The starting design is an antibody Fv modelled against a bacterial polymer-forming cytoskeletal protein.

Target: MSDVIVIDGDMTTFKPSFGAATVVVRPGRITASGKARVLGKLACVVGDETSVSVAGCMYSAGPYSIPGTGTLSIASLAANQQAGTCQTGSKKLLLKGGSFTARFTVSVPAMQPPPGPGSPIPDPTPTYSGSGSFVATDATVKAG

Starting design: VH: EVQLVESGGGLVQPGGSLRLSCAASGFEIDDYPMSWVRQAPGKGLEWVATIYHDGSKIYYLDSVKGRFTISRDSSKNTLYLQMNSLRAEDTAVYYCAPSNLFGFIYWGQGTLVTVSS VL: DIQMTQSPSSLSASVGDRVTITCKASQNIYRRVAWYQQKPGKAPKTLIYLGNRLFTGVPSRFSGSGSGTDFTLTISSLQPEDFATYFCLQDLNYPWTFGQGTKVEIK

Predicted starting complex, target first:
Amino acid sequence: MSDVIVIDGDMTTFKPSFGAATVVVRPGRITASGKARVLGKLACVVGDETSVSVAGCMYSAGPYSIPGTGTLSIASLAANQQAGTCQTGSKKLLLKGGSFTARFTVSVPAMQPPPGPGSPIPDPTPTYSGSGSFVATDATVKAG
Amino acid sequence: EVQLVESGGGLVQPGGSLRLSCAASGFEIDDYPMSWVRQAPGKGLEWVATIYHDGSKIYYLDSVKGRFTISRDSSKNTLYLQMNSLRAEDTAVYYCAPSNLFGFIYWGQGTLVTVSS
Amino acid sequence: DIQMTQSPSSLSASVGDRVTITCKASQNIYRRVAWYQQKPGKAPKTLIYLGNRLFTGVPSRFSGSGSGTDFTLTISSLQPEDFATYFCLQDLNYPWTFGQGTKVEIK
């Protein structure tokens, strides 16, 4: 069973829900680390998902309704995003597949409005887990 | 493309009941908090209720607590509002809307509820 | 509960005019403000969220500004399709509350 490969410059989308956090998401972009081509297109391999980083996204989380900021990234790939048989060098080709696990890493904590005259309380959570998917720009380039 | 189609509105007597439905397509309702917002004829907008994607948090406007119940059916990708003990002040167009905690993202077309003797 | 007071309640303007609509919160809501446009007989449309961020597909003539308690929606050059009622929303705390609306009429 073949699936669309992820090529250099392909975009990612992120769902805005990251557990208790809600993030104002922006699309990410993946960069291929190698020179291997499939049907003339520069192919991404497993490990290249670490190149996806979307900084400066605003968020709030539960009682921390004063927005903070953080960075979107890919935490882990699904099994159907890794080619079973197609490799370049020692690394598997990266497939569109379904949904990957996303990570939101807090840079500036969201703040809880103070109860009464006190000071805002910072969100103590350093990361939130969510999901996203690849957007293939060339659906005709496939591998197994 | 995102679509939200509200239904179930109509004319009902005070003290009566109605069940509103909102069929969603183009996104999964389990990915967003879902809300009902209403607008009385010729009046402004009023938030009514919100249910979080996993059902863990539900919020109601004080004037509808105990009378209205927000719920959803994930298998049908549909949001519901059960309205009991209806009063004339509940007369409005009811919209459903997904939200991320930063406001309402998209809006349905609305369904009219009229509570009149 | 947080009250949102919107002004003016209505205004008339000509195509090409700069239009400003203000919304005042009864307490600090930081930047937790959204703006909506509603045409007669239609559902609202999202214009602005988090005080100043344009929603996808919204023309750049719309802008939002302010923080704390005082917020402004600006239409830099009014177009015929901008005839509508505009609402602000605070989304900091439940119950979420709207301003009463501003009706913009084209002369």

Residues are numbered sequentially along each chain, and the binder's are marked heavy or light. Heavy Asp31 and Tyr32 rest on target Lys15 and Pro16, and heavy Phe102 lies against target Val24 and Met58. Light Leu50 and Arg53 also meet that methionine. Light Tyr30, Arg32 and Leu92 line the target's Ser65–Pro67 loop, with Leu92 also reaching target Pro113.

All structures and binding outcomes here are computed, not measured.

## Step 1

Problem: Is heavy Asp31His + light Arg32Pro + light Leu92Ile a good or bad idea for binding?

Solution: A bad idea; predicted binding drops sharply. The variant cannot be placed reliably. Light Arg32 in CDR-L1 had hydrogen-bonded to the backbone of target Ser65, which proline cannot do, but disturbing the other two positions may matter as well.

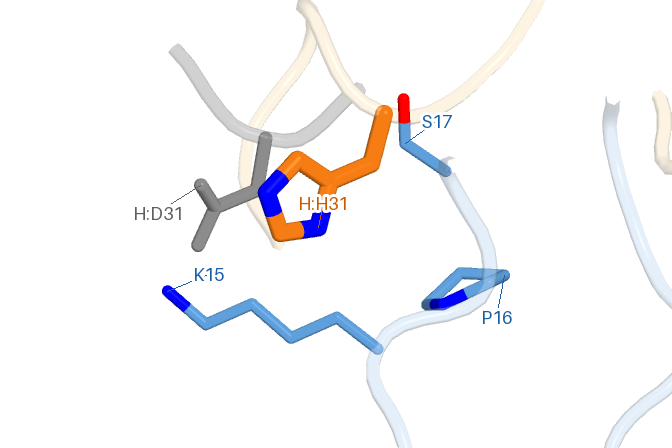
Heavy Asp31His near target Lys15, Pro16 and Ser17, with the old side chain gray, the new one orange and target residues blue. Here and below, any dashes link polar atoms that lie close in one sampled model; the text goes by what most predictions agree on, which may be fewer bonds.

## Step 2

Problem: Does heavy Phe102Gln undermine what the running best does well?

Solution: No, it builds on it with a large predicted gain, and becomes the running best. This CDR-H3 position keeps target Val24 but gives up Met58. Neighbouring heavy Leu101 now meets target Met58 and Pro67, and heavy Tyr52 reaches target Gly62. Replacing the bulky ring may let the loop settle closer.

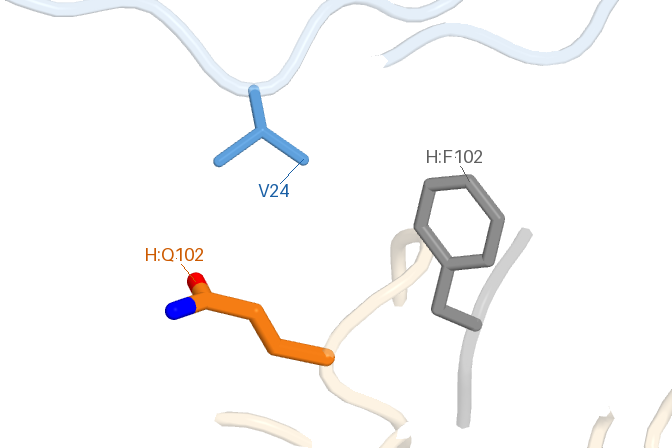
Heavy Phe102Gln beside target Val24, with the old binder laid onto the new pose.

## Step 3

Problem: Compared with the running best, does light Arg53Pro + light Leu92Asn + light Asn93Gln improve binding?

Solution: No, predicted binding declines steeply. Light position 53 lets go of target Met58. In CDR-L3, Leu92 had covered target Ser65 and Pro113 and made a backbone hydrogen bond to Ser65; asparagine only grazes that serine, and position 93 loses its faint contacts. New contacts from light Tyr49 and Leu50 apparently cannot compensate.

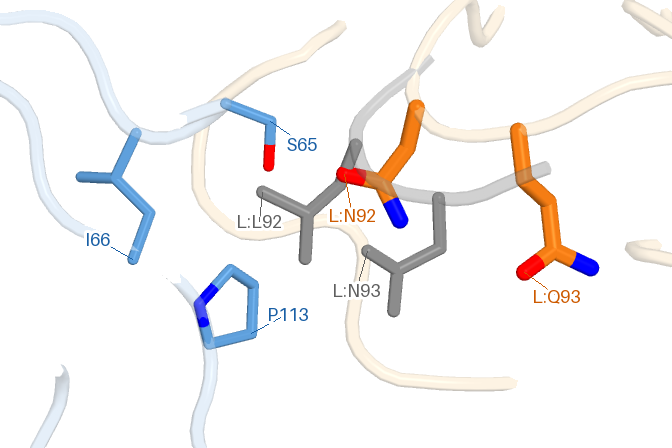
Light Leu92Asn + light Asn93Gln near target Ser65, Ile66 and Pro113.

## Step 4

Problem: True or false: with light Tyr49His, the binder no longer binds as well as the running best.

Solution: True, it is predicted to bind far less well. This framework tyrosine only brushes target Met58. Histidine makes no lasting contact, and light Tyr30 loses target Pro120. These small changes do not readily explain so large a drop.

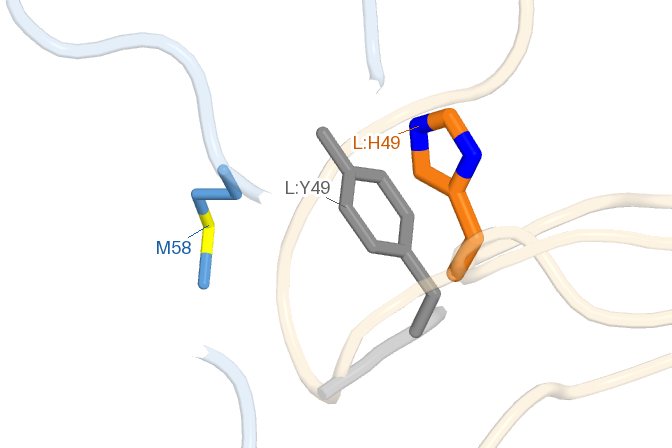
Light Tyr49His beside target Met58.

## Step 5

Problem: Does heavy Asp31Asn + heavy Pro33Leu + light Tyr30Trp help, hurt or make no difference?

Solution: It hurts predicted binding badly, leaving no dependable pose. Previously, heavy Asp31 met target Pro16, heavy Pro33 grazed target Thr22, and light Tyr30 lay against target Ile66 and Pro120. Tryptophan may crowd that spot, or losing proline may reshape CDR-H1.

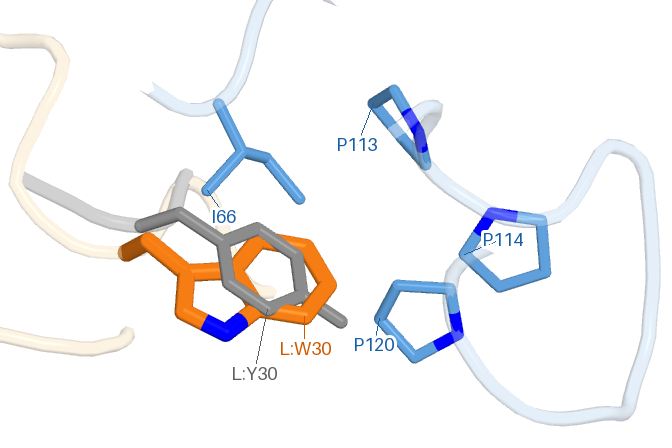
Light Tyr30Trp laid onto the earlier pose, near target Ile66, Pro113, Pro114 and Pro120.

## Step 6

Problem: Suppose light Tyr30Arg + light Leu50Ala + light Asn93Gly were introduced. What would happen to binding?

Solution: It is expected to weaken greatly. The pose becomes uncertain. Light Tyr30 and Leu50 had covered the nonpolar target residues Ile66, Pro120 and Met58, which charged arginine and short alanine probably suit less well. Glycine may also loosen CDR-L3.

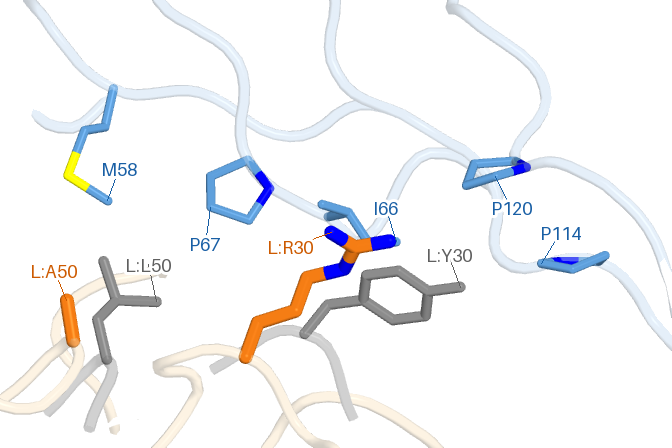
Light Tyr30Arg + light Leu50Ala near target Met58, Ile66, Pro67 and Pro120.

## Step 7

Problem: Heavy His53Lys + heavy Gln102His + light Leu92Asn: good idea or bad?

Solution: Bad; computed affinity falls a long way, and no convincing pose emerges. Heavy His53 in CDR-H2 had rested on target Ser17 and hydrogen-bonded to the backbone of target Gly19. Long, charged lysine may fit that loop poorly, though the other mutations put contacts with target Val24, Ser65 and Pro113 at risk too.

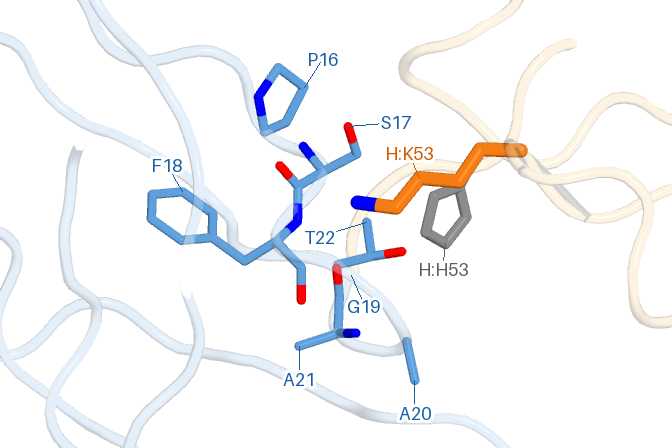
Heavy His53Lys laid onto the earlier pose, beside target Pro16 through Thr22.

## Step 8

Problem: Does heavy Tyr52Gln + light Tyr30Leu + light Asn93Met undermine the running best?

Solution: Yes, severely, by prediction. Heavy position 52 loses target Gly62, and light Leu30 keeps target Ile66 but misses Pro120. Light Met93 has no stable contact, and even unchanged light Leu92 leaves target Ser65 and Pro113, suggesting that CDR-L3 lifts away.

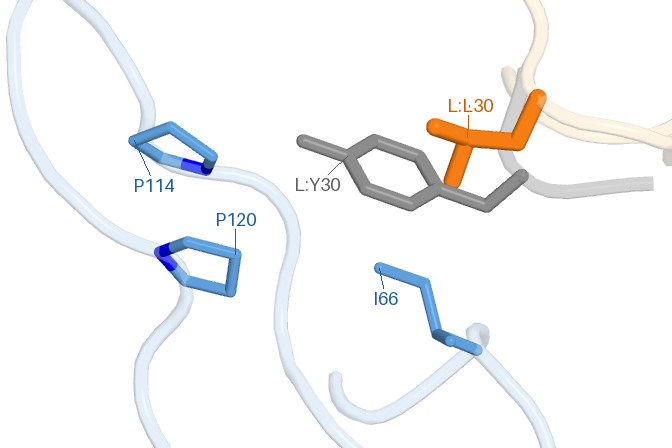
Light Tyr30Leu near target Ile66, Pro114 and Pro120.

## Step 9

Problem: Does the heavy Glu28Asp version bind better than the running best?

Solution: No, predicted binding is on a par, and the mutation is not kept. This CDR-H1 position goes from no lasting contact to a salt bridge with target Lys15, and heavy Asp31 gains one too. Such pairs may add little because the charges must shed water to meet.

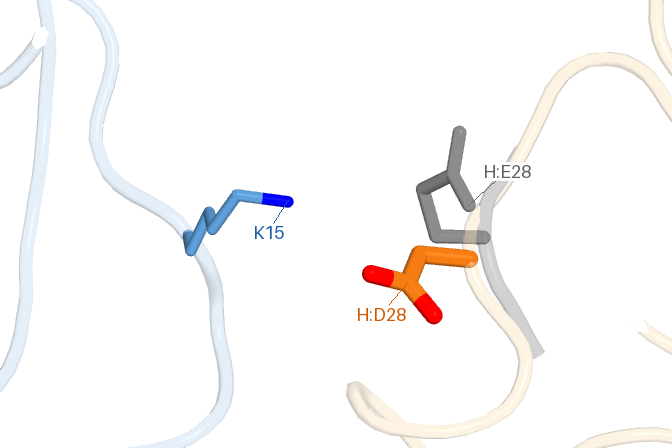
Heavy Glu28Asp beside target Lys15.

## Step 10

Problem: True or false: heavy Gln102Phe + light Tyr30Lys + light Leu92Tyr binds less well than the running best.

Solution: True, modelled binding is much weaker, with no trustworthy pose. Phenylalanine near target Val24 reverses the favorable mutation of step 2. Lysine may also suit target Ile66 and Pro120 poorly, and tyrosine may crowd target Ser65 and Pro113.

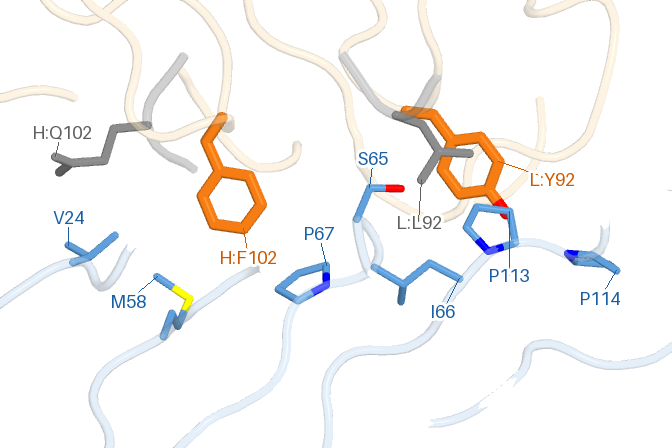
Light Leu92Tyr + heavy Gln102Phe laid onto the earlier pose, near target Val24, Met58, Ser65 and Pro113.

## Step 11

Problem: Rate heavy Tyr52Arg + heavy His53Asn + light Arg53Tyr: helps, hurts or neutral?

Solution: It helps predicted binding, and all three mutations enter the running best. Heavy Asn53 keeps histidine's contacts and adds hydrogen bonds to target Ser17, Thr22 and the Ala21 backbone. Its compact amide both donates and accepts hydrogen bonds, which plausibly suits this stretch. Heavy Arg52 only skims target Ala20, Thr22 and Gly62, and light Tyr53 gives up target Met58. Elsewhere, heavy Asp54 gains target Gly19 and light Leu50 gains target Pro67. No mutation is tested alone, so the credit belongs to the set.

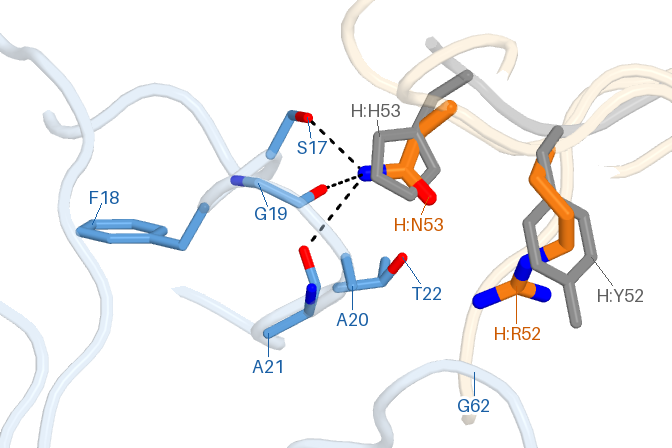
Heavy His53Asn + heavy Tyr52Arg near target Ser17 through Thr22 and Gly62.

## Step 12

Problem: What would happen to binding with heavy Asn53Asp + heavy Gln102Asn + light Leu92Ile?

Solution: It is predicted to weaken drastically, and the binder finds no clear placement. The mutations look conservative, but aspartate's side chain cannot donate hydrogen bonds to the target's Ser17–Thr22 stretch. Shortening heavy residue 102 near target Val24, or changing the branching of light residue 92 against target Ser65, may add to the cost.

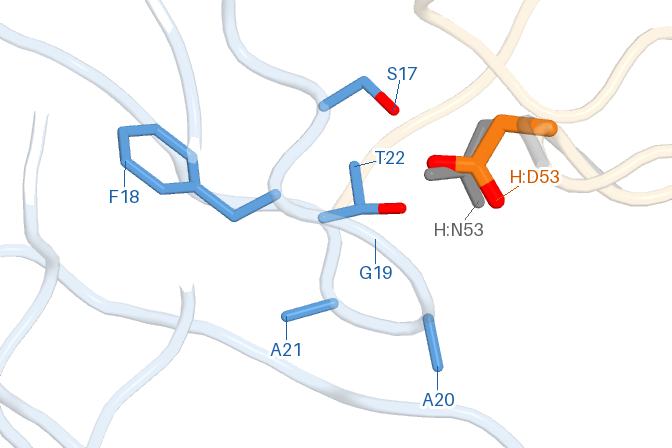
Heavy Asn53Asp laid onto the earlier pose, beside target Ser17 through Thr22.

## Step 13

Problem: Is light Val33Leu a good or bad idea?

Solution: Neither, really. Predicted binding holds steady, and the running best stays. Neither side chain at this CDR-L1 position keeps contact with the target, which probably explains the tolerance.

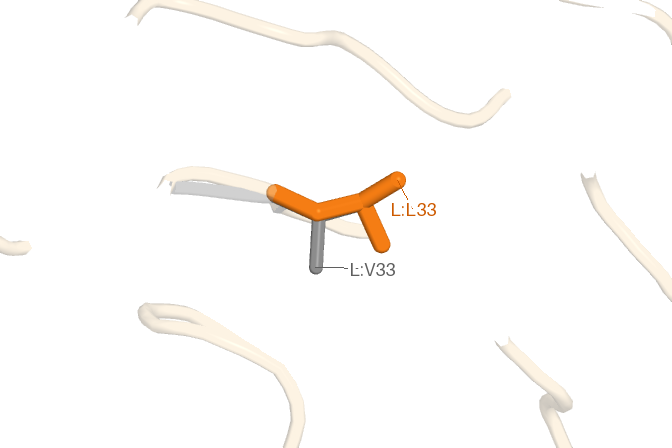
Light Val33Leu, with no target residue close enough to draw.

## Step 14

Problem: Does heavy Asp31Arg + heavy Asp54Gly + heavy Gln102Tyr undermine the running best?

Solution: Yes, predicted binding is far worse, and the pose is unresolved. Heavy Asp31 had touched target Lys15 and Pro16, so arginine may be repelled by the lysine. Glycine removes a side chain beside target Gly19, and tyrosine restores a large ring near target Val24. Any of these could contribute.

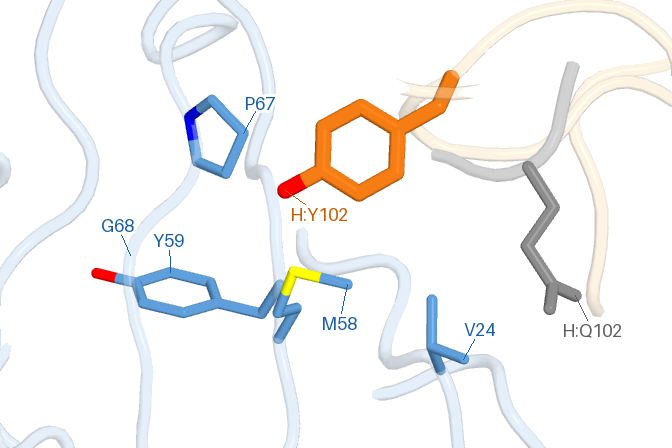
Heavy Gln102Tyr laid onto the earlier pose, near target Val24, Met58, Tyr59 and Pro67.

## What the target wants

The best design, predicted to bind far better than the start, carries heavy Tyr52Arg + heavy His53Asn + heavy Phe102Gln + light Arg53Tyr.

Final design: VH: EVQLVESGGGLVQPGGSLRLSCAASGFEIDDYPMSWVRQAPGKGLEWVATIRNDGSKIYYLDSVKGRFTISRDSSKNTLYLQMNSLRAEDTAVYYCAPSNLQGFIYWGQGTLVTVSS VL: DIQMTQSPSSLSASVGDRVTITCKASQNIYRRVAWYQQKPGKAPKTLIYLGNYLFTGVPSRFSGSGSGTDFTLTISSLQPEDFATYFCLQDLNYPWTFGQGTKVEIK

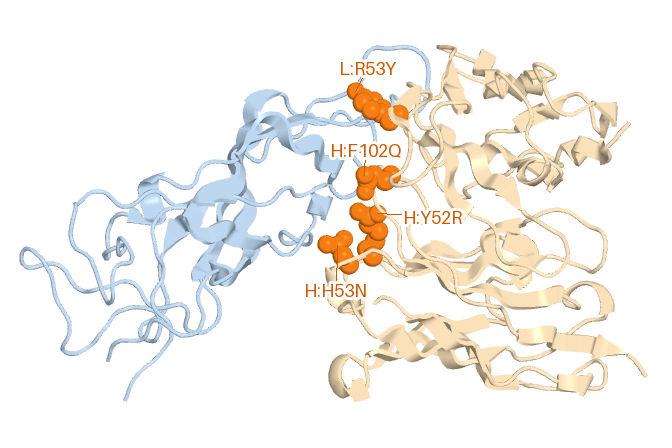
The final complex, with the target pale blue, the binder pale orange and side chains that differ from the start as orange spheres.

The predictions favor a compact, neutral hydrogen-bonding residue, heavy Asn53, against target Ser17–Thr22, alongside heavy Arg52 and light Tyr53. Acidic heavy Glu28 and Asp31 face target Lys15, though extra salt bridging there brings no clear gain. At heavy position 102 they favor glutamine over phenylalanine, with heavy Leu101 covering target Val24, Met58–Ser60 and Pro67.

On the light chain, they favor keeping aromatic Tyr30 on target Ile66 and Pro120, nonpolar Leu50 on target Met58 and Pro67, and Arg32 and Leu92 at target Ser65. They argue most directly against heavy Phe102 and light His49. Charge at heavy 53, other rings at heavy 102, and replacements of light Tyr30 or Leu92 also look worth avoiding, although that evidence comes only from combined mutations.